The target is UreD from Sciscionella, an accessory protein that helps urease mature; the sequence here may cover only one domain. The binder, a 118-residue nanobody, sits against a helix near the target's C-terminus, the tail that follows it and some neighbouring strands.

Target sequence: MRAEASITARPGALHWSEQPPLTVRRTGSDRCHLVASAGGPLGGDELALSLQVQERPLTFATTAATVVQPGPGPARFRVRAELRDACLNWHAGHTVICADADYRADFAIALTGASRLCLRESLSLGRHGEPGGVARTRIRITVDGAPLLDQQTVLDGADPALCGPAGTAGMRFLSTAVLVGHGDLAIPPATERFAALPLEGPGMQILALGETGRAAEQAIDNALTCVFTKTDPP

Starting nanobody: QVQLQESGGGLVQAGGSLRLSCAASGYTFSIFSMGWYRQAPGKEREFVAAINRNGFKEYADSVKGRFTISRDNAKNTVYLQMNSLKPEDTAVYYCAARLDSFDPTRYWGQGTQVTVSS

Here is the predicted structure of the unmutated complex.
């Protein structure tokens, strides 16, 4: 199945188009949700989302955990966002990568002017008691046309090397945040479960592991509290 | 609608203490980040302290070690315990709420005056 949705946000205007199973709901003046379809994405689905945000903030979130199931091919999710003097807060809920599932996410985000980004994602390798499938995520970010980040991450829940002490140490919940344009940020010290890494330009990537989804997300919440209470204007 | 009401401000001598309270209504208090900001005459509003939904606390450098933020989710109230007060702490203190620490929407109280005499 192939479906596309788009969102255009400008001062005084918020418009969208959608194709099932992609459903967009406005839930606040600056907040939209992508409503999860029944049964979640299957292997072979190709879903695309386009965002254009100009001179305003937008928070884009999901309403519930997304469950990715195996199918005749990979499940693909492509996001393209263009920010012009704008703030995008992308807050995806948990994505569960079931056994034998092949999940591929591709984010392409362009920031121009005084733009800011918080791109947040949470993944679970499998349901309780299973090894999980494969997740491949690519994140590409440009600032004023210059590349800032082009990162590919592959997580294979069946890979013994990934699940050992040098990898996730048996923890199956991963939460990440990518921050761009939020000024100089204090870098918290790394632990076995947490790292904050400066980007080559003005930004940071934060990663947290957890034995529960809540624990991984709490680590990100706490780090973001430090960042945003000092840098956001009132 | 989210409503915030500060109390506990007043006049105090330098070295003294005050405890501010902020009563919240119109939302599910336990899932919000809460914070305190202040504005002295002729200055911009500045961050003082925050506490997120997990109880994690952050402070401005100028108040670290002297001020303590806390929350009581059963009473829908956030507190700011201010010790070792200095004349530089004189300001209107505002309570703020936001759903996430990065949510651009903030809700503000009306403020309470704190005056520290030398």

Numbering runs sequentially along each chain, with no antibody scheme. All structures and binding changes here are computed, and none is measured in the lab.

At the start, the binder's CDR2 loop lies along the target helix from Gln218 to Cys226, CDR3 reaches the target's Leu224 and Phe228 and the strands beside them, and the framework meets the tail. Each variant mutates the working design, the best nanobody so far, and is compared with it.

## Variant 1: positions 54 and 99

What follows from changing asparagine 54 to isoleucine and leucine 99 to alanine?

Result: The variant is predicted to bind far worse and is set aside. In CDR2, Asn54 rests against the target's Gln218 and hydrogen-bonds to Asn222, a bond isoleucine cannot make. Leu99, in CDR3, only grazes the target's Arg31. The variant has no reliable pose, and either mutation could be responsible.

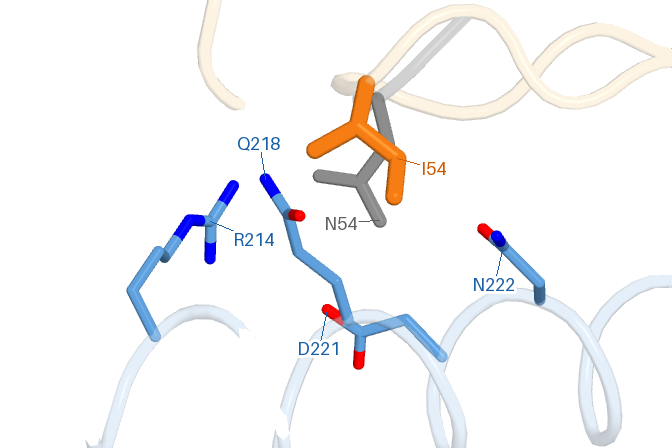
Asparagine 54 to isoleucine, laid onto the earlier pose near the target's Gln218 and Asn222, with the old side chain gray, the new one orange and target residues blue. The close-ups each come from a single predicted structure, whose polar contacts are dashed; the text counts only contacts that most of the models share.

## Variant 2: positions 53 and 58

How does CDR2 respond to arginine 53 to lysine and glutamate 58 to valine?

Result: The pair is predicted to bind better and becomes the working design. Salt bridges to the target's Asp221 and Lys230 disappear: Lys53 only brushes Asp221, while Val58 settles against Thr225 and Cys226. The binder's Asp100 also pairs with the target's Arg31. A compact nonpolar group may suit this helix face better than a charge, though neither mutation is tested alone.

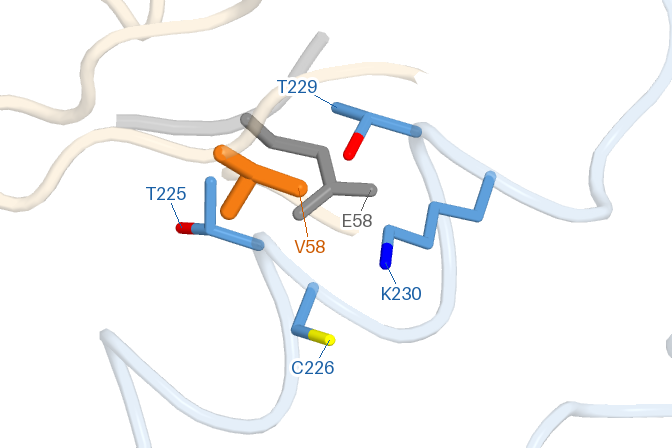
Glutamate 58 to valine, with the target's Thr225, Cys226, Thr229 and Lys230.

## Variant 3: positions 54 and 98

What about asparagine 54 to serine with arginine 98 to leucine?

Result: The pair is predicted to be tolerated, without gain, and is not kept. Ser54 stays against the target's Gln218 but lacks asparagine's hydrogen bonds to Asp221 and Asn222. In CDR3, Leu98 gives up the salt bridge to the target's Asp232. These bonds seem dispensable, or are offset by a new one from the binder's Arg106 to the target's Phe228 backbone.

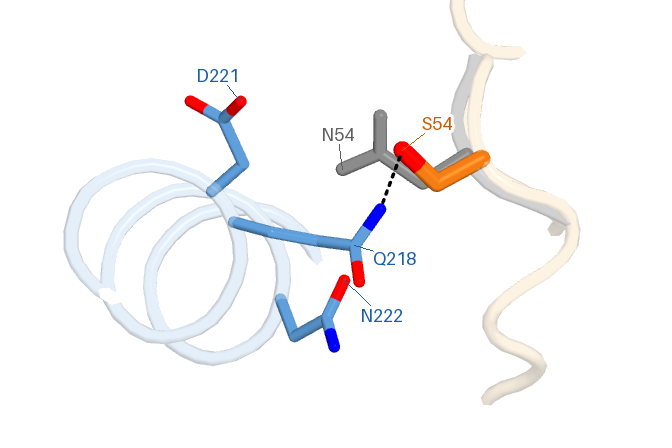
Asparagine 54 to serine, with the target's Gln218, Asp221 and Asn222.

## Variant 4: positions 52 and 56

What happens with asparagine 52 to serine and phenylalanine 56 to tryptophan?

Result: The calculation strongly disfavors the pair, which is dropped. In the working design's CDR2, Asn52 hydrogen-bonds to the target's Asn222 and Thr225, and Phe56 lies against the same residues. Serine may be too short or tryptophan too bulky, but no dependable pose emerges to tell which.

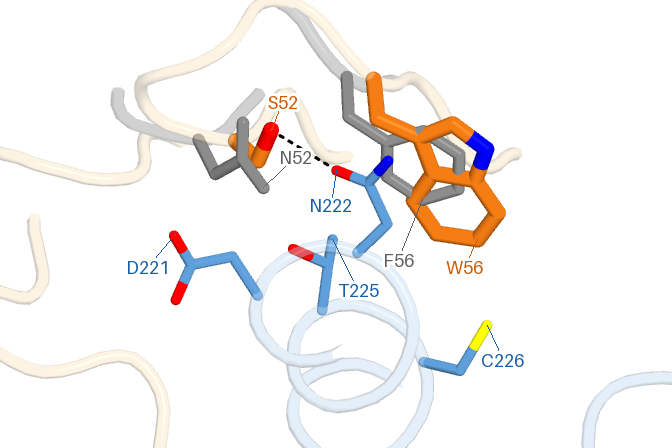
Phenylalanine 56 to tryptophan and asparagine 52 to serine, with the target's Asn222, Thr225 and Cys226.

## Variant 5: positions 50 and 53

What is the effect of alanine 50 to tyrosine and lysine 53 to histidine?

Result: Predicted binding is worse, so the working design stands. Both CDR2 residues go from glancing to real contact: Tyr50 presses on the target's Thr225 and Thr229, and His53 hydrogen-bonds to Asp221. However, the binder's Ser101 stops packing against Thr225. Crowding by the tyrosine is possible, but the contacts do not settle the cause.

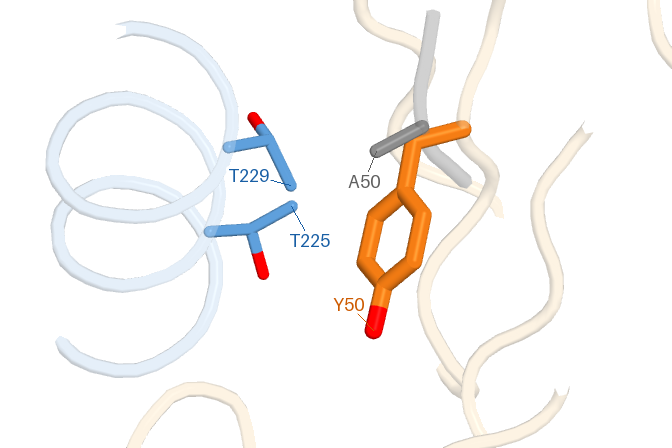
Alanine 50 to tyrosine, with the target's Thr225 and Thr229.

## Variant 6: position 33

What does serine 33 to alanine do in CDR1?

Result: The mutation is predicted to be advantageous and joins the working design. Ser33 only skims the target's Thr225, and Ala33 only skims Phe228, so the effect is probably indirect. The binder's Arg98 trades its salt bridge to Asp232 for packing on Phe228, its Arg106 bonds to the Thr231 backbone, and its Ser101 leaves Thr225. Removing the hydroxyl may let CDR3 settle differently.

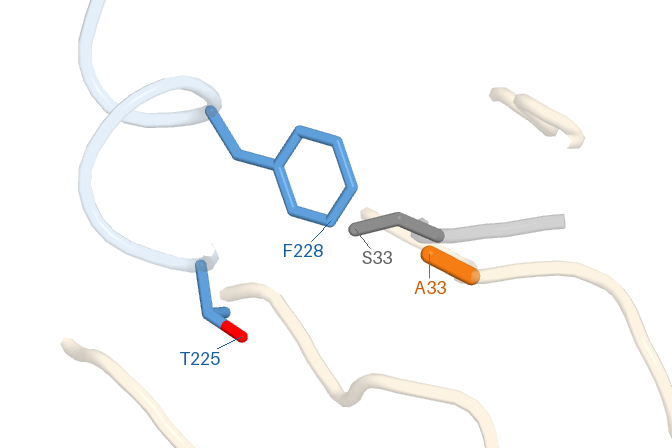
Serine 33 to alanine, with the target's Thr225 and Phe228.

## Variant 7: positions 52 and 105

How do asparagine 52 to aspartate and threonine 105 to valine fare?

Result: They are predicted to be severely damaging and are discarded. Thr105, in CDR3, has no lasting target contact, which puts suspicion on position 52. Aspartate keeps asparagine's shape but loses its hydrogen-bond donor and brings negative charge near the target's Asp221. Without a trustworthy pose, this remains an inference.

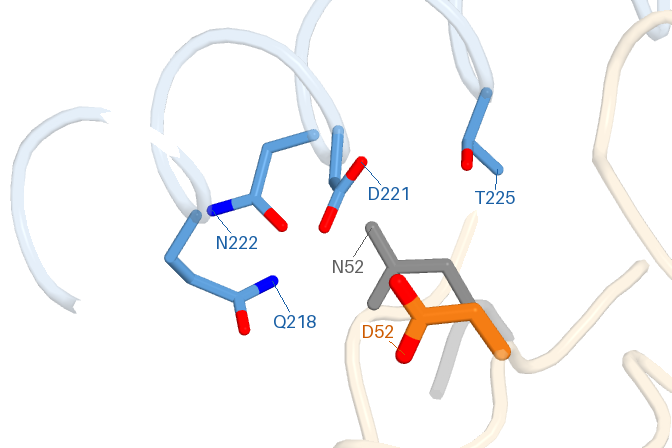
Asparagine 52 to aspartate, with the target's Asp221, Asn222 and Thr225.

## Variant 8: position 54

What does asparagine 54 to serine do on its own?

Result: Predicted binding is essentially unchanged, and Asn54 stays. Serine hydrogen-bonds to the target's Gln218 instead of Asp221 and Asn222. Meanwhile the binder's Arg106 moves from the Thr231 backbone to a salt bridge with Asp232. Asparagine's particular bonds therefore appear replaceable.

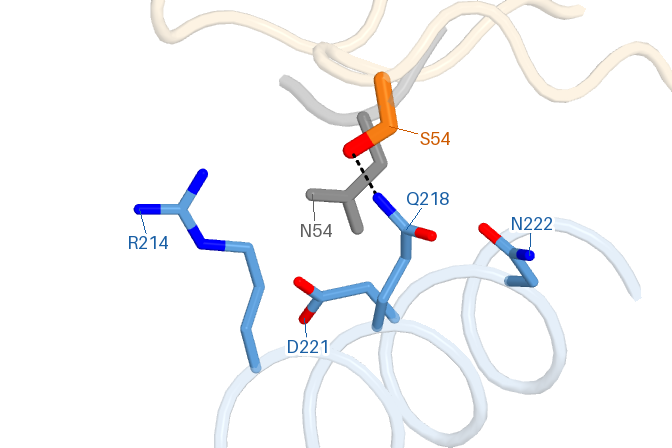
Asparagine 54 to serine, with the target's Gln218, Asp221 and Asn222.

## Variant 9: positions 52 and 101

What comes of asparagine 52 to histidine and serine 101 to lysine?

Result: The variant is predicted to bind much worse and is not kept. Larger side chains replace both Asn52, bonded to the target's Asn222 and Thr225, and Ser101 in CDR3, which nestles against the target's Leu224 and bonds to its backbone. Either might fail to fit, and no credible pose is found.

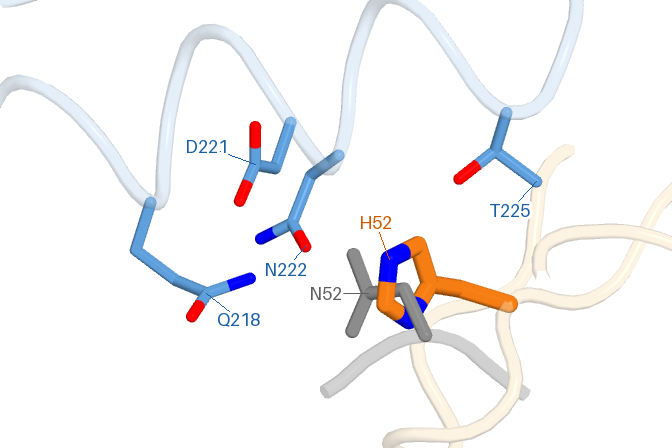
Asparagine 52 to histidine, with the target's Asp221, Asn222 and Thr225.

## Variant 10: positions 102 and 104

How does CDR3 respond to phenylalanine 102 to leucine and proline 104 to phenylalanine?

Result: The calculation rates the pair as neutral, and the working design remains. Phe102 fills a patch that includes the target's Asn89, Cys118, His182 and Leu224. Leu102 instead touches Thr59, with backbone hydrogen bonds to Thr59 and Asn89. Position 104 leaves the target's Asp30 and Pro57, and its new ring covers Cys118, His182 and Phe228. One aromatic ring seems to stand in for the other.

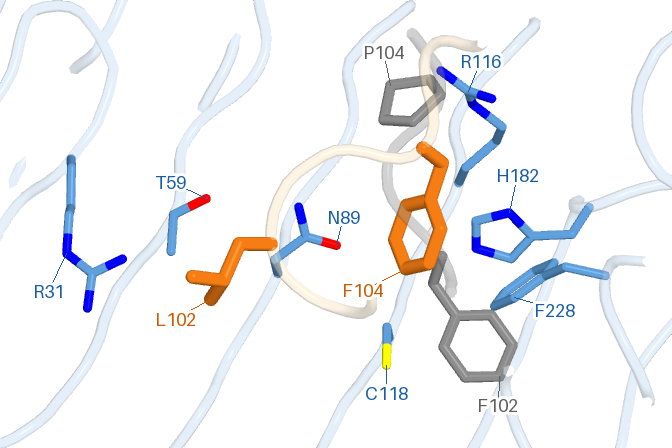
Phenylalanine 102 to leucine and proline 104 to phenylalanine, with the old binder laid onto the new pose near the target's Thr59, Asn89, Cys118, His182 and Phe228.

## Variant 11: positions 54 and 105

What follows from asparagine 54 to glycine and threonine 105 to isoleucine?

Result: The calculation disfavors this variant, so it is set aside. Gly54 loses the hydrogen bonds to the target helix and scarcely reaches Gln218, while Ile105 just grazes the target's Asp232. The pose shifts, parting the binder's Lys53 from Asp221 and its Arg98 from Phe228. Since serine is tolerated at 54, lost packing or added flexibility may matter more than those bonds, though Ile105 could contribute.

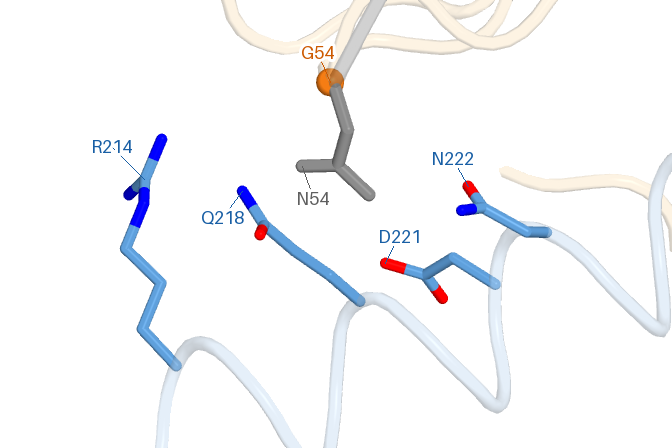
Asparagine 54 to glycine, with the target's Gln218, Asp221 and Asn222.

## Variant 12: positions 98 and 101

What about arginine 98 to lysine with serine 101 to lysine?

Result: Predicted binding is far worse, and both mutations are dropped. Lys98 still lies against the target's Phe228, as arginine does. Lys101, however, loses serine's packing and backbone bond at the target's Leu224 and finds no stable partner. That makes position 101 the likelier cause, perhaps because a long, charged side chain does not fit there.

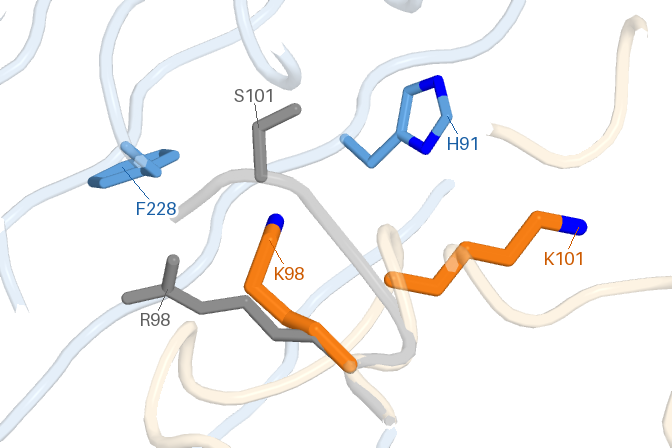
Serine 101 to lysine and arginine 98 to lysine, with the old binder laid onto the new pose near the target's His91 and Phe228.

## Variant 13: positions 101 and 103

What is the effect of serine 101 to glycine and aspartate 103 to tryptophan?

Result: They are predicted to be tolerated, with no advantage, and are not adopted. Gly101 keeps only faint contact with the target's Leu224 and Asn89. Trp103 exchanges a salt bridge to the target's Arg31 for packing on Cys87, His182 and Phe228. The pose shifts, bringing the binder's Asp100 near the like-charged Asp221 of the target. The new aromatic contact may offset these costs.

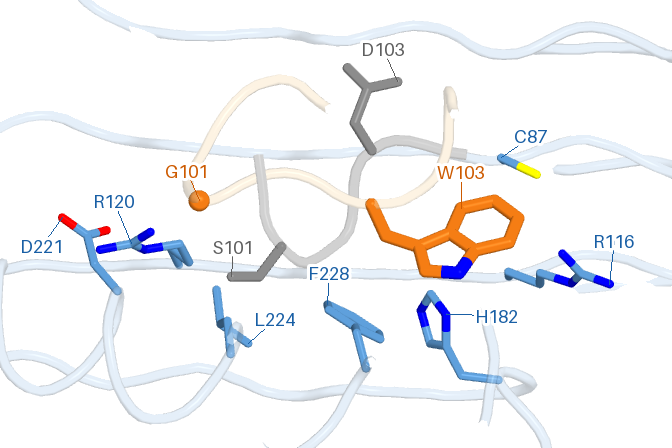
Aspartate 103 to tryptophan and serine 101 to glycine, with the old binder laid onto the new pose near the target's Cys87, His182, Leu224 and Phe228.

## Variant 14: positions 52 and 101

How do asparagine 52 to tyrosine and serine 101 to aspartate fare?

Result: The pair is predicted to be highly damaging and is discarded. A bulky ring replaces the amide that bonds to the target's Asn222 and Thr225, and a charge replaces the serine beside the target's nonpolar Leu224. Either could disrupt the fit, but the pose is too uncertain to say.

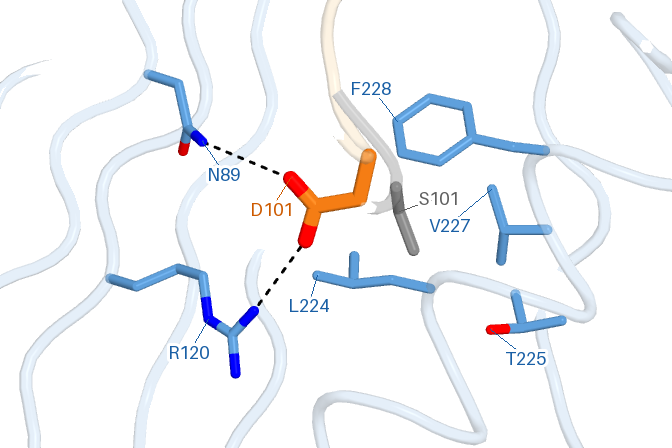
Serine 101 to aspartate, with the target's Arg120, Leu224, Thr225 and Phe228.

## Variant 15: positions 53 and 54

What happens with lysine 53 to arginine and asparagine 54 to serine?

Result: The calculation finds little difference, so the working design is retained. Arg53 does not keep lysine's salt bridge to the target's Asp221, and Ser54 again bonds to Gln218. Serine alone is also neutral, which suggests that the salt bridge contributes little.

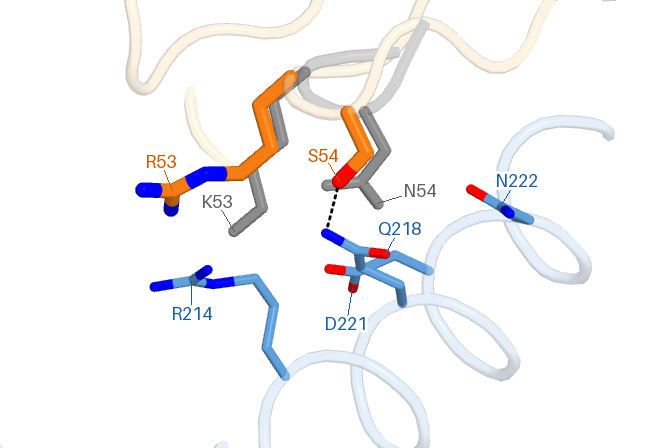
Asparagine 54 to serine and lysine 53 to arginine, with the target's Gln218, Asp221 and Asn222.

## Variant 16: positions 29 and 54

What comes of phenylalanine 29 to serine and asparagine 54 to tyrosine?

Result: The variant is predicted to bind far better and becomes the working design. Tyr54 gives up the bond to the target's Asn222 but lies across Gln218 and Asp221, still hydrogen-bonding to Asp221. The pose shifts: the binder's Phe32 meets Asp221, its Tyr37 and Arg98 bond to the backbones of Thr229 and Leu224 respectively, and its Lys53 loses the salt bridge. Tyrosine's broad ring and hydroxyl plausibly drive the gain. Position 29 has no steady target contact before or after, but could help by reshaping CDR1.

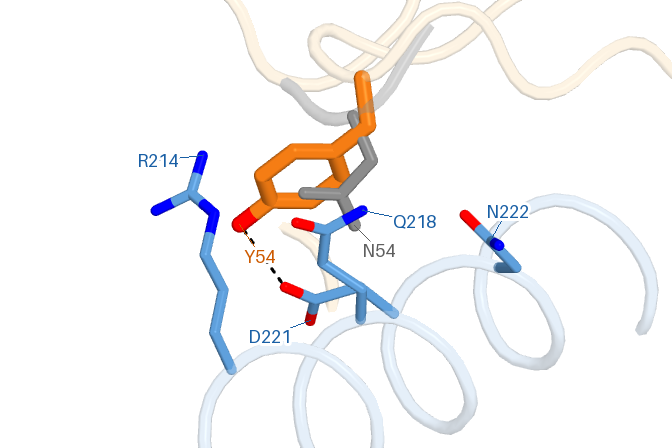
Asparagine 54 to tyrosine, with the target's Gln218, Asp221 and Asn222.

## What the target wants

The best design is variant 16, which carries Ser29, Ala33, Lys53, Tyr54 and Val58. It is predicted to bind far better than the starting nanobody, with a confidently modelled interface.

Final nanobody: QVQLQESGGGLVQAGGSLRLSCAASGYTSSIFAMGWYRQAPGKEREFVAAINKYGFKVYADSVKGRFTISRDNAKNTVYLQMNSLKPEDTAVYYCAARLDSFDPTRYWGQGTQVTVSS

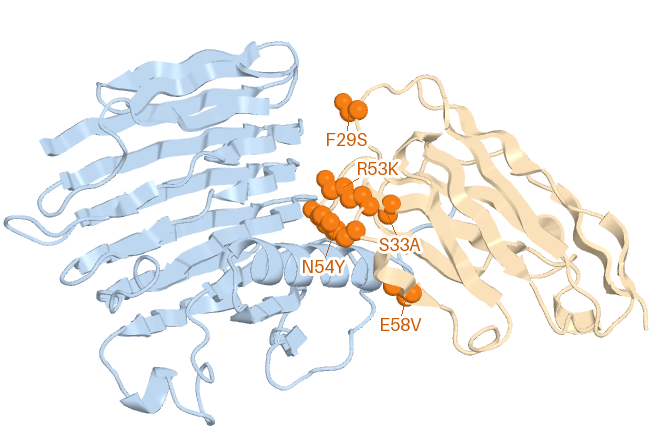
The final complex, with the target pale blue, the binder pale orange and side chains that differ from the start as orange spheres.

Along the target helix, the predictions favor close packing with well-placed hydrogen bonds. The binder's Asn52 bonds to Asn222 and Thr225, its Tyr54 covers Gln218 and Asp221, and its Phe32, Phe56 and compact Val58 line the same face. Alanine is favored over serine at binder position 33, the only gain traced to a single mutation.

In CDR3, the predictions favor a small, uncharged residue at 101 beside the target's Leu224, and an aromatic ring toward the patch around Cys118 and His182, supplied by Phe102 or, in a neutral alternative, from position 104. The binder's Tyr37, Arg98 and Arg106 add bonds to the target backbone, while salt bridges from positions 53, 58 and 98 appear expendable.

The predictions argue against replacing Asn52 or placing a charge at 101 and, more tentatively, against isoleucine or glycine at 54 and tyrosine at 50. Each of these is seen only alongside a second mutation, so the repeated pattern at 52 and 101 is the firmer guide.